# Side-chain replacements in a minibinder against a bacterial PilZ domain-containing protein

A surface that mixes exposed hydrocarbon with charged side chains poses two problems at once: a binder must cover the nonpolar groups while leaving the charges paired or in water. The site considered here, on a bacterial PilZ domain-containing protein, was of this kind, with aromatic loop residues and a partly aliphatic helix bordered by arginines and glutamates. The binder was a helical miniprotein of 67 residues. All structures and effects on binding described here came from prediction, and none from laboratory measurement.

Target sequence: MGNQRESRRCRRFPVKGGVIALDSVYGEIIDMSFGGLSFRYTAYDDMTTEPAEFGIIFGGEELFFDNLPLTNVSDIVIDQEGDGAGEVRRRGMEFGNLVPEQVVTLARFIRQFSLEK

Starting binder sequence: LKNWKKEEREEVSKIILELKDEFSDMNENVKNAFKELVKEAMSLEEYKEKLSEIYEVLEEEEYYELL

Structure prediction before any mutation:
């Protein structure tokens, strides 16, 4: 299996405290860049995946985005649920066209929730 | 807004030109934000503040990768 392509110079920042909600799934954000994000979630047999969705993102308890355009890029199994009922997966998504204020908000999110050393 | 003073418009133009040279590889949404925030900002100070928030992320360590 080849590497997932990071298109160009999008720096990825590992983050903690971010939650993303989509129509069919929600999960914990793993990393964020100006080009996209990845998150982990638990999948069960009857879940479906849409190729493009709008996301809602919280940082802590604060709403940061309520209409963030996202396109599915990758989705891989990273672990099994402890009770064996499902899988833990990592989904990578790219942002669609963002309005300028969404880009500013992205920067705020990254600065606030980045795991810096 | 085109209602800014001449000096303020000239400063914004210089900022945009410097950013184009410095960040030619930056993400398209970021490039668009730099250009379009001028239209949405109510003042030069508001523009600079929003620009600074983006720029500080661009200046952090060159990258952290999940590898």
């Amino acid at each position: 299996m080849g590497n997932q392509r990071e298109s160009r110079r999008c720096r990825r920042f590992p983050v903690k405290g971010g939650v993303i909600a989509l129509d069919s799934v929600y999960g914990e954000i793993i990393d964020m860049s100006f080009g996209g994000l990845s998150f982990r979630y638990t999948a069960y047999d009857d879940m479906t995946t849409e190729p493009a969705e709008f996301g809602i993102i919280f940082g802590g308890e604060e709403l940061f985005f309520d209409n963030l355009p996202l396109t599915n890029v990758s989705d891989i199994v990273i672990d099994q649920e402890g009770d064996g009922a499902g899988e833990v997966r990592r989904r990578g998504m790219e942002f669609g066209n963002l309005v300028p204020e969404q880009v500013v908000t992205l920067a705020r999110f990254i600065r606030q929730f980045s795991l810096e050393k | 807004l085109k209602n800014w003073k001449k000096e303020e418009r000239e400063e914004v133009s210089k900022i945009i030109l410097e950013l184009k040279d410095e960040f030619s590889d930056m993400n398209e949404n970021v490039k668009n934000a730099f250009k379009e925030l001028v239209k949405e900002a109510m003042s030069l100070e508001e523009y600079k503040e929003k620009l600074s928030e983006i720029y500080e992320v661009l200046e952090e360590e060159e990258y952290y990768e999940l590898l």

In the starting model, the binder's second and third helices lay against the target's F34 and the helix running from P100 to R111, while a binder loop reached the target's R9. Each variant was built on the best design so far, termed the incumbent, and compared with it.

## V30P/E56K

Binder V30, early in the second helix, rested on target F34, and E56, in the third, formed a salt bridge with target R111. With both replaced, predicted binding deteriorated sharply from that of the starting design. The variant could not be placed reliably on the target, leaving no contacts to explain the loss.

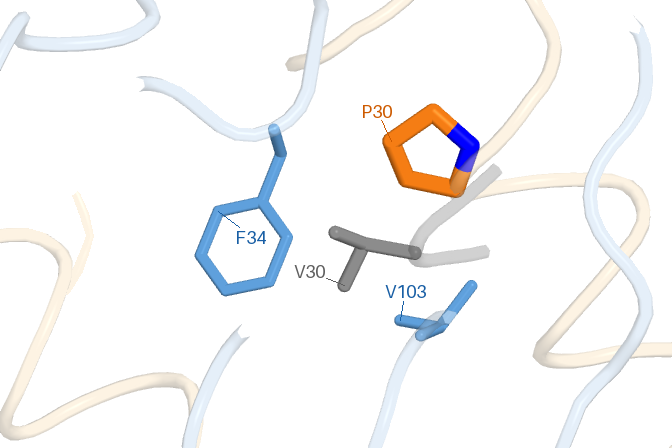
The V30P replacement beside target F34 and V103, with the old side chain in gray, the new one in orange and target residues in blue. Here and below, any dashes link polar atoms that lie close in one sampled model; only those that persist from model to model count as bonds in the text.

## V12A/V30A

This variant shortened V12, a first-helix residue without steady target contact, and V30, which lay on target F34. In silico, the pair greatly lowered affinity. No dependable complex emerged. Alanine may have covered the aromatic ring too sparsely, although an effect of V12A on the fold was also possible.

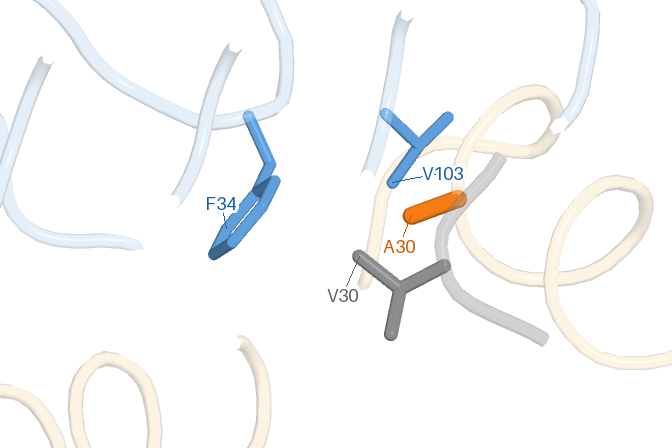
The V30A replacement near target F34 and V103.

## L58I/E60P

Binder L58 touched target F34 from the end of the third helix, and E60, in the following loop, touched target F13. The L58I/E60P variant was predicted to be a far worse binder than the incumbent. Its position was uncertain. Isoleucine branches close to the backbone and proline restricts it, so either might have distorted this end of the helix.

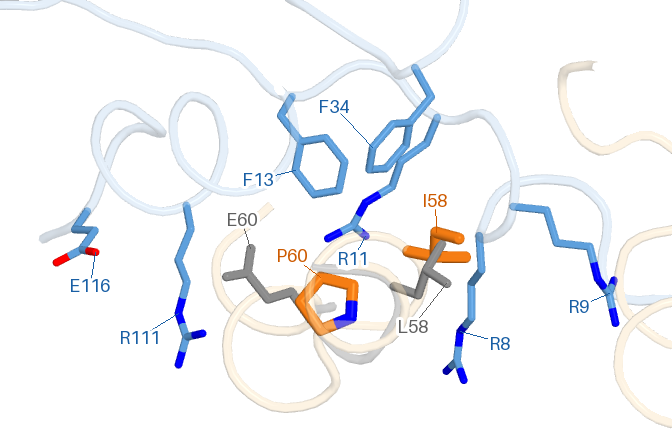
The L58I and E60P replacements among target R11, F13, F34 and their neighbors.

## V30P/L51A/E60M

V30 again gave up its place on target F34 to proline. Alanine replaced L51, a third-helix residue with no steady target contact, and methionine replaced E60, beside target F13. Predicted binding improved greatly, and this variant became the incumbent.

P30 still covered target F34, A51 stayed out of the interface, and M60 lay against target R8. Binder N29 moved a hydrogen bond from the backbone of target G96 to that of F34, and E53 gained target V104 and a salt bridge with R111. Binder A33 lost target P100, and L37 lost V104. Proline is often tolerated in a helix's first turn, and the changes together may have reseated the binder, but none could be credited individually.

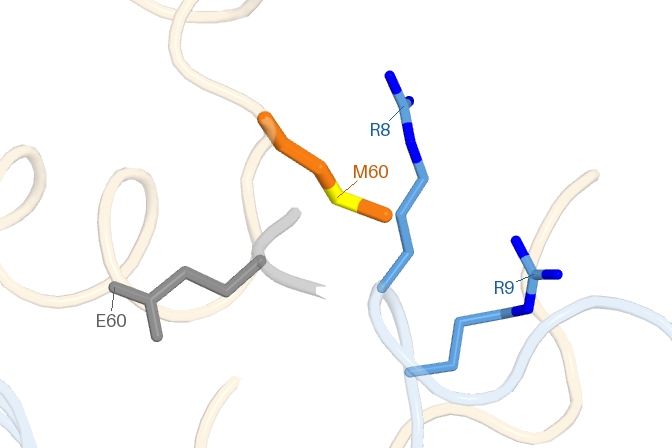
The E60M replacement near target R8 and R9, with the two binders superimposed.

## E36H/L37I/E62Y

E36 and L37, in the binder's second helix, both leaned on target P100, whereas loop residue E62 had no steady partner. Computed affinity fell steeply when all three were replaced. No orientation was trustworthy, so a poorer fit around P100 remained a conjecture.

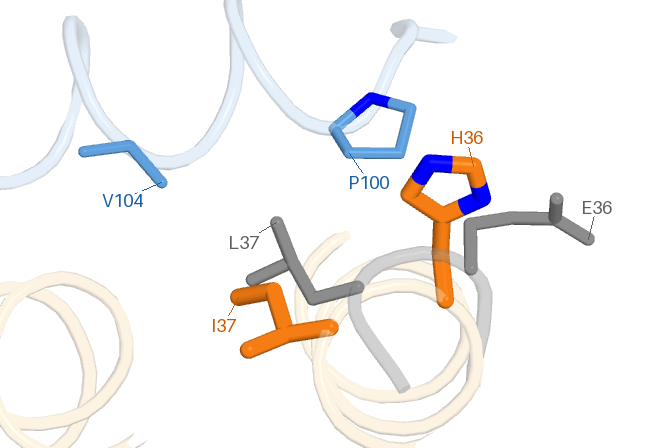
The E36H and L37I replacements near target P100 and V104.

## D25E/P30L/L58M

Binder loop residue D25 formed a salt bridge with target R9, while P30 and L58 both lay on target F34. The variant was modelled as a much weaker binder than the incumbent.

E25 only brushed target R5 and S7. L30 kept its contact with F34, but M58 found no steady partner. Binder N29 returned from the backbone of target F34 to G96, and E59 lost its salt bridge with target K117. Conserving charge or hydrophobicity thus did not conserve contacts, and the losses at R9 and F34 plausibly contributed.

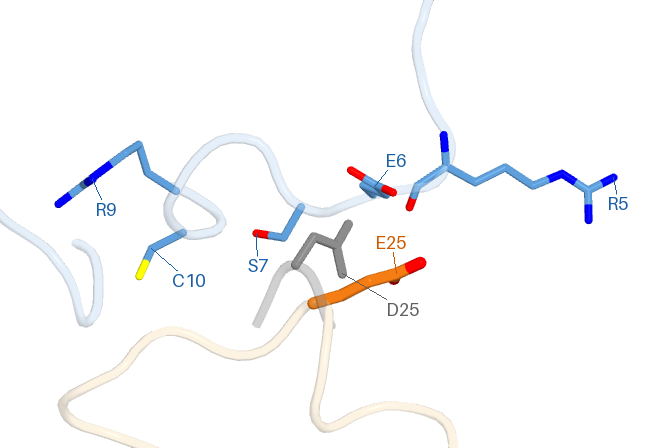
The D25E replacement beside target residues R5 to C10.

## L37R/E53D

Binder L37 touched target P100, and E53 lay along target V104 and R108 while pairing with R111. Predicted binding deteriorated severely, and no credible arrangement was found. Arginine brought charge to a nonpolar contact, and the shorter aspartate may have been unable to reach R111.

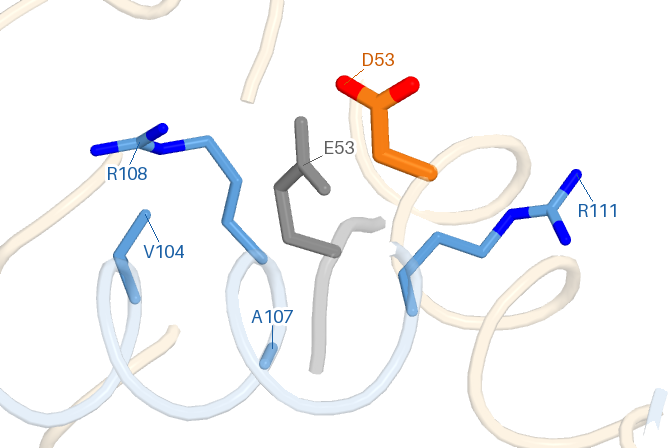
The E53D replacement near target V104, A107, R108 and R111.

## M26K/E36Q/E53L

Binder loop residue M26 had no steady target contact, E36 touched target P100, and E53 bridged to target R111. In silico, replacing them lowered affinity by a wide margin. The binder's placement was unresolved. Leucine could not form the salt bridge, and all three changes made the binder more positive, which may have suited the arginine-rich site poorly.

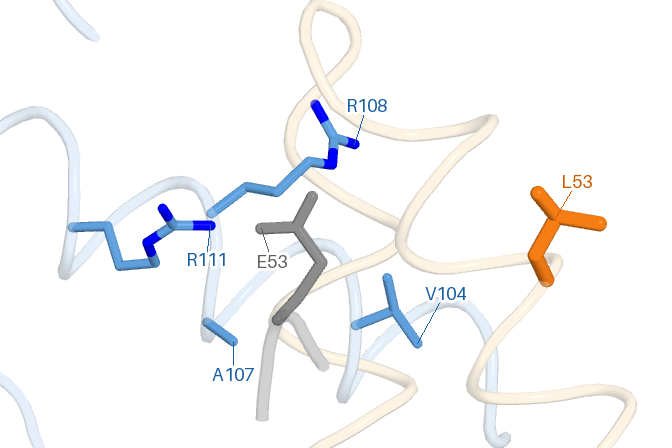
The E53L replacement near target V104, R108 and R111, with the two binders superimposed.

## E40V/Y55R/E56K

Binder E40, in the second helix, grazed target P100. In the third helix, Y55 had no steady partner and E56 paired with target R111. The variant was predicted to be a far poorer binder than the incumbent. It lacked a reliable docking geometry, so the responsible replacement could not be identified.

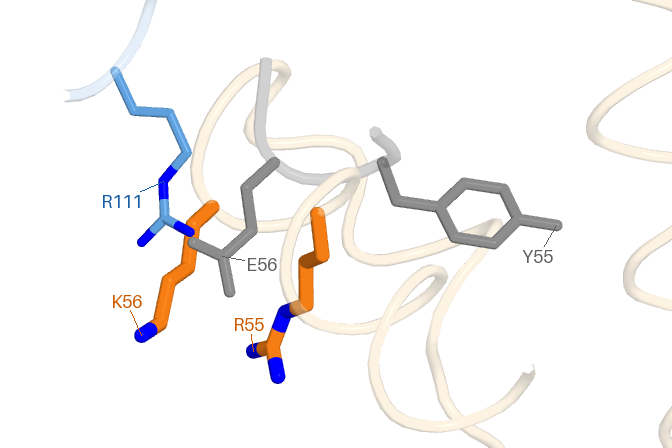
The Y55R and E56K replacements near target R111, with the two binders superimposed.

## E22K/N27H/E56K

Binder E22, in the first helix, made no steady target contact, loop residue N27 touched target F34, and E56 paired with target R111. Predicted binding held roughly steady, and the incumbent was retained.

K22 stayed out of the interface, H27 shifted to target C10 and G35, and K56 lay against R111 despite their like charges. Binder A33 and E40 gained contact with target P100, and K50 with V104, while E59 lost its salt bridges to target R11 and K117. Gains and losses may have cancelled, and the salt bridge at binder position 56 appeared dispensable.

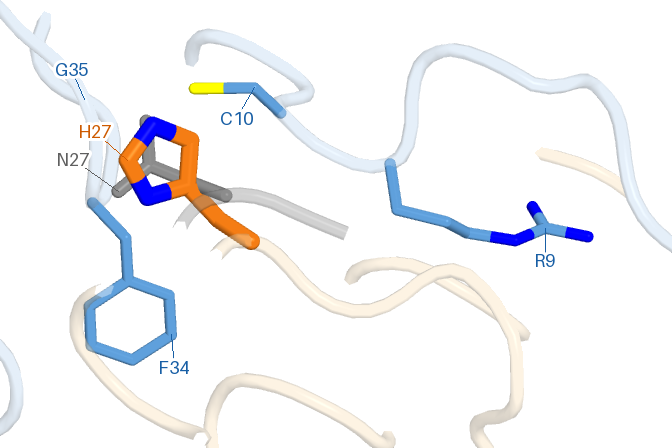
The N27H replacement near target R9, C10, F34 and G35.

## F23M/E40M/L58N

Binder loop residue F23 lightly touched target R8 and R9, E40 grazed target P100, and L58 rested on target F34. The three replacements greatly reduced computed affinity, and the model settled on no convincing complex. A polar asparagine would be a poor cover for the phenyl ring, though neither methionine could be excluded as a cause.

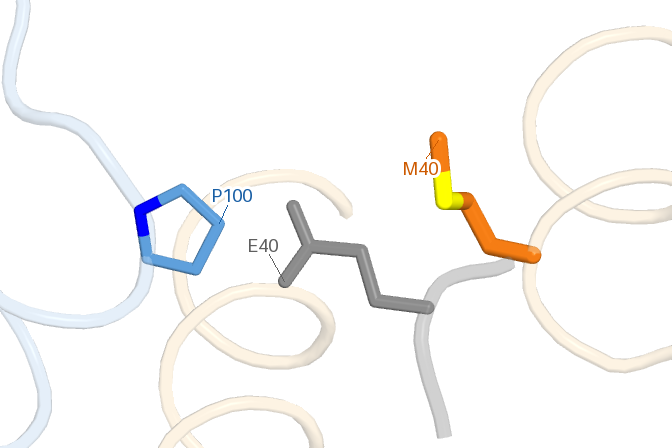
The E40M replacement near target P100, with the two binders superimposed.

## E40K/I54T

Whereas binder E40 was peripheral, I54 sat centrally in the third helix against target F34, V103 and V104. The variant was expected to bind far more weakly than the incumbent. Its orientation could not be established. Threonine probably suited this nonpolar patch poorly, being smaller and bearing a hydroxyl, but the charge reversal at position 40 was not tested separately.

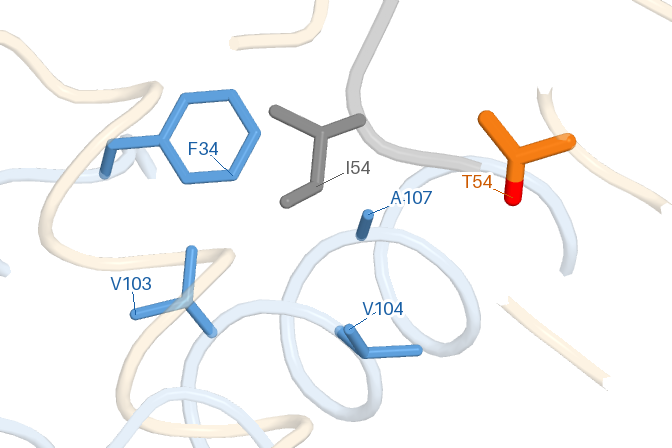
The I54T replacement near target F34, V103, V104 and A107, with the two binders superimposed.

## V57F/L58S/E59H

Binder V57 nestled among target F13, F34, A107, I110 and R111. Its neighbor L58 touched target F34, and loop residue E59 paired with target R11 and K117. Predicted binding deteriorated drastically, with no well-defined complex. Phenylalanine may have overfilled the hollow, while serine offered little nonpolar surface and histidine lacked the negative charge.

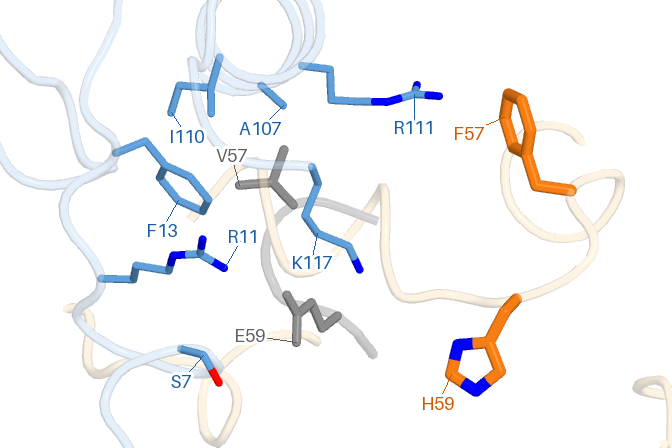
The V57F and E59H replacements among target R11, F13, A107, I110, R111 and K117, with the two binders superimposed.

## N29Q/E56K

Binder N29, at the start of the second helix, touched target L98 and hydrogen-bonded to the backbone of target F34, while E56 paired with target R111. In silico, N29Q/E56K raised affinity, and it became the incumbent.

Q29 kept the L98 contact and bonded instead to the backbone of target G96. K56 again lay along R111, and binder E59 lost its bridge to target K117. The longer amide may have reached the target loop more comfortably, but it was not tested alone. V30P and E56K, predicted to be so damaging together in the starting design, now coexisted, suggesting that their effects depended on the surrounding sequence.

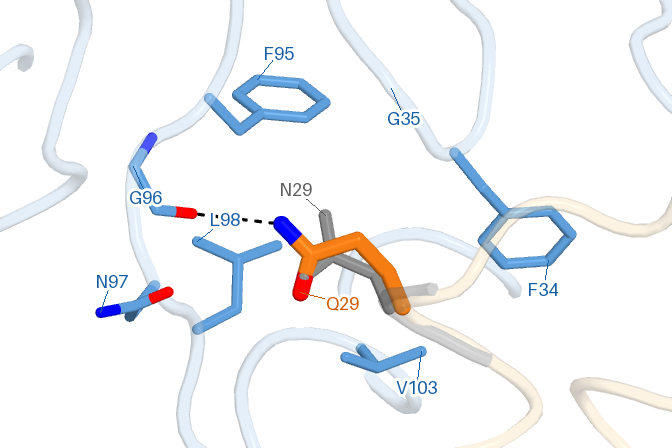
The N29Q replacement near target F34, G96, L98 and their neighbors.

## N27H/F34L

Binder N27 touched target F34, whereas the binder's own F34, in the second helix, had no steady target contact. The variant was predicted to be a worse binder than the incumbent.

H27 again moved to target C10 and G35, and L34 remained outside the interface. Binder K50 gained target V104, and E40 moved away from target E101, but D25 lost packing against target R9 and I54 lost target F34. Because N27H had earlier appeared in a neutral variant, altered packing within the binder from F34L was a possible cause.

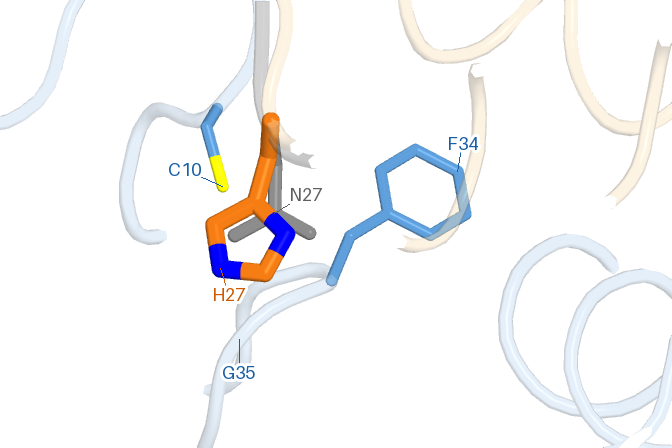
The N27H replacement near target C10, F34 and G35.

## I54R/V57E

Binder I54 and V57 together covered target F34 and the nonpolar face of the target helix. With both made charged, predicted binding deteriorated heavily. No placement was secure, probably because burying these charges would cost their hydration.

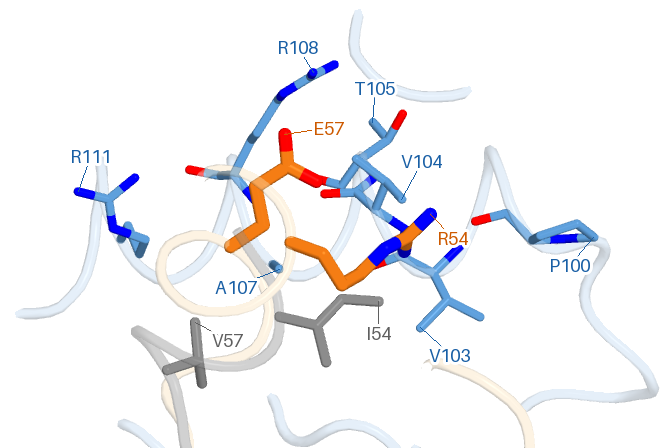
The I54R and V57E replacements along the target helix from P100 to R111, with the two binders superimposed.

## E40V/E62D

Binder E40 now lay near the like-charged target E101, and E62 had no steady partner. Replacing them greatly lowered computed affinity and left the binding mode undetermined. The contacts did not explain this, since removing a repulsion might have been expected to help.

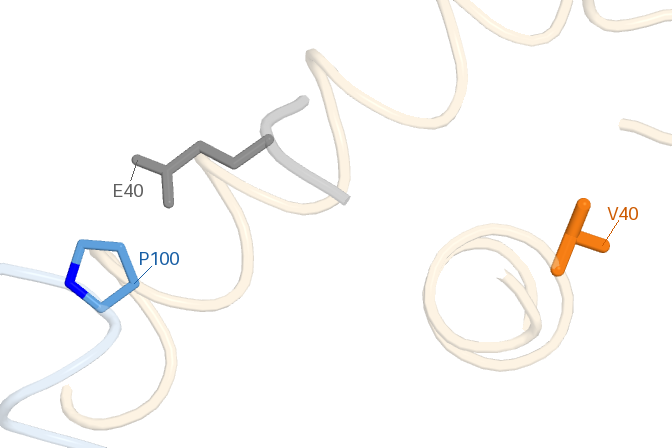
The E40V replacement near target P100, with the two binders superimposed.

## V12A/E40V

Here the replacement of binder E40, near target E101, accompanied that of V12, away from the interface. The variant was modelled as a far worse binder than the incumbent, without a dependable position. Valine's weak helix propensity may have mattered, but would not explain the losses with methionine or lysine at position 40, and every such variant carried other changes.

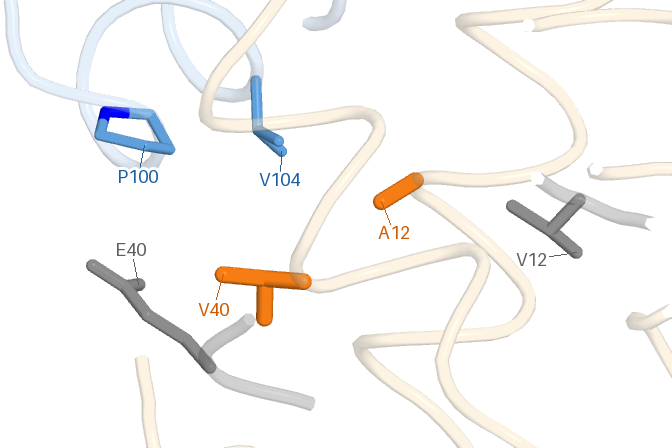
The V12A and E40V replacements, with target P100 and V104 drawn.

## The resulting design and the requirements of the site

The best design overall carried N29Q/V30P/L51A/E56K/E60M. It was predicted to bind far better than the starting design, and its interface was modelled with confidence.

Final binder sequence: LKNWKKEEREEVSKIILELKDEFSDMNEQPKNAFKELVKEAMSLEEYKEKASEIYKVLEMEEYYELL

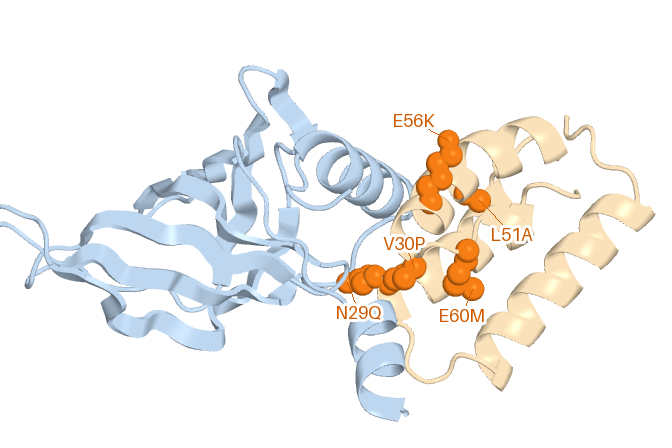
The whole final complex, with the target in pale blue, the binder in pale orange and side chains differing from the start as orange spheres.

The predictions favored a compact nonpolar center: binder P30, I54, V57 and L58 around target F34, with I54 extending to V103 and V104, V57 filling the hollow by F13, A107 and I110, and A33, E36 and L37 covering P100. At the rim they favored an amide at binder position 29, glutamine in the best design, bonded to the target backbone. They also favored D25, E53 and E59 paired with target R9, R111 and R11 respectively, and K50 paired with target E101. Position 56 accommodated either charge.

The changes to avoid, on these predictions, were polar or charged residues at binder positions 54, 57 and 58, extra bulk at 57, altered reach at 25 and 53, and loss of E40 despite its few contacts. Since replacements were always tested in combination, these preferences remained inferences about each position.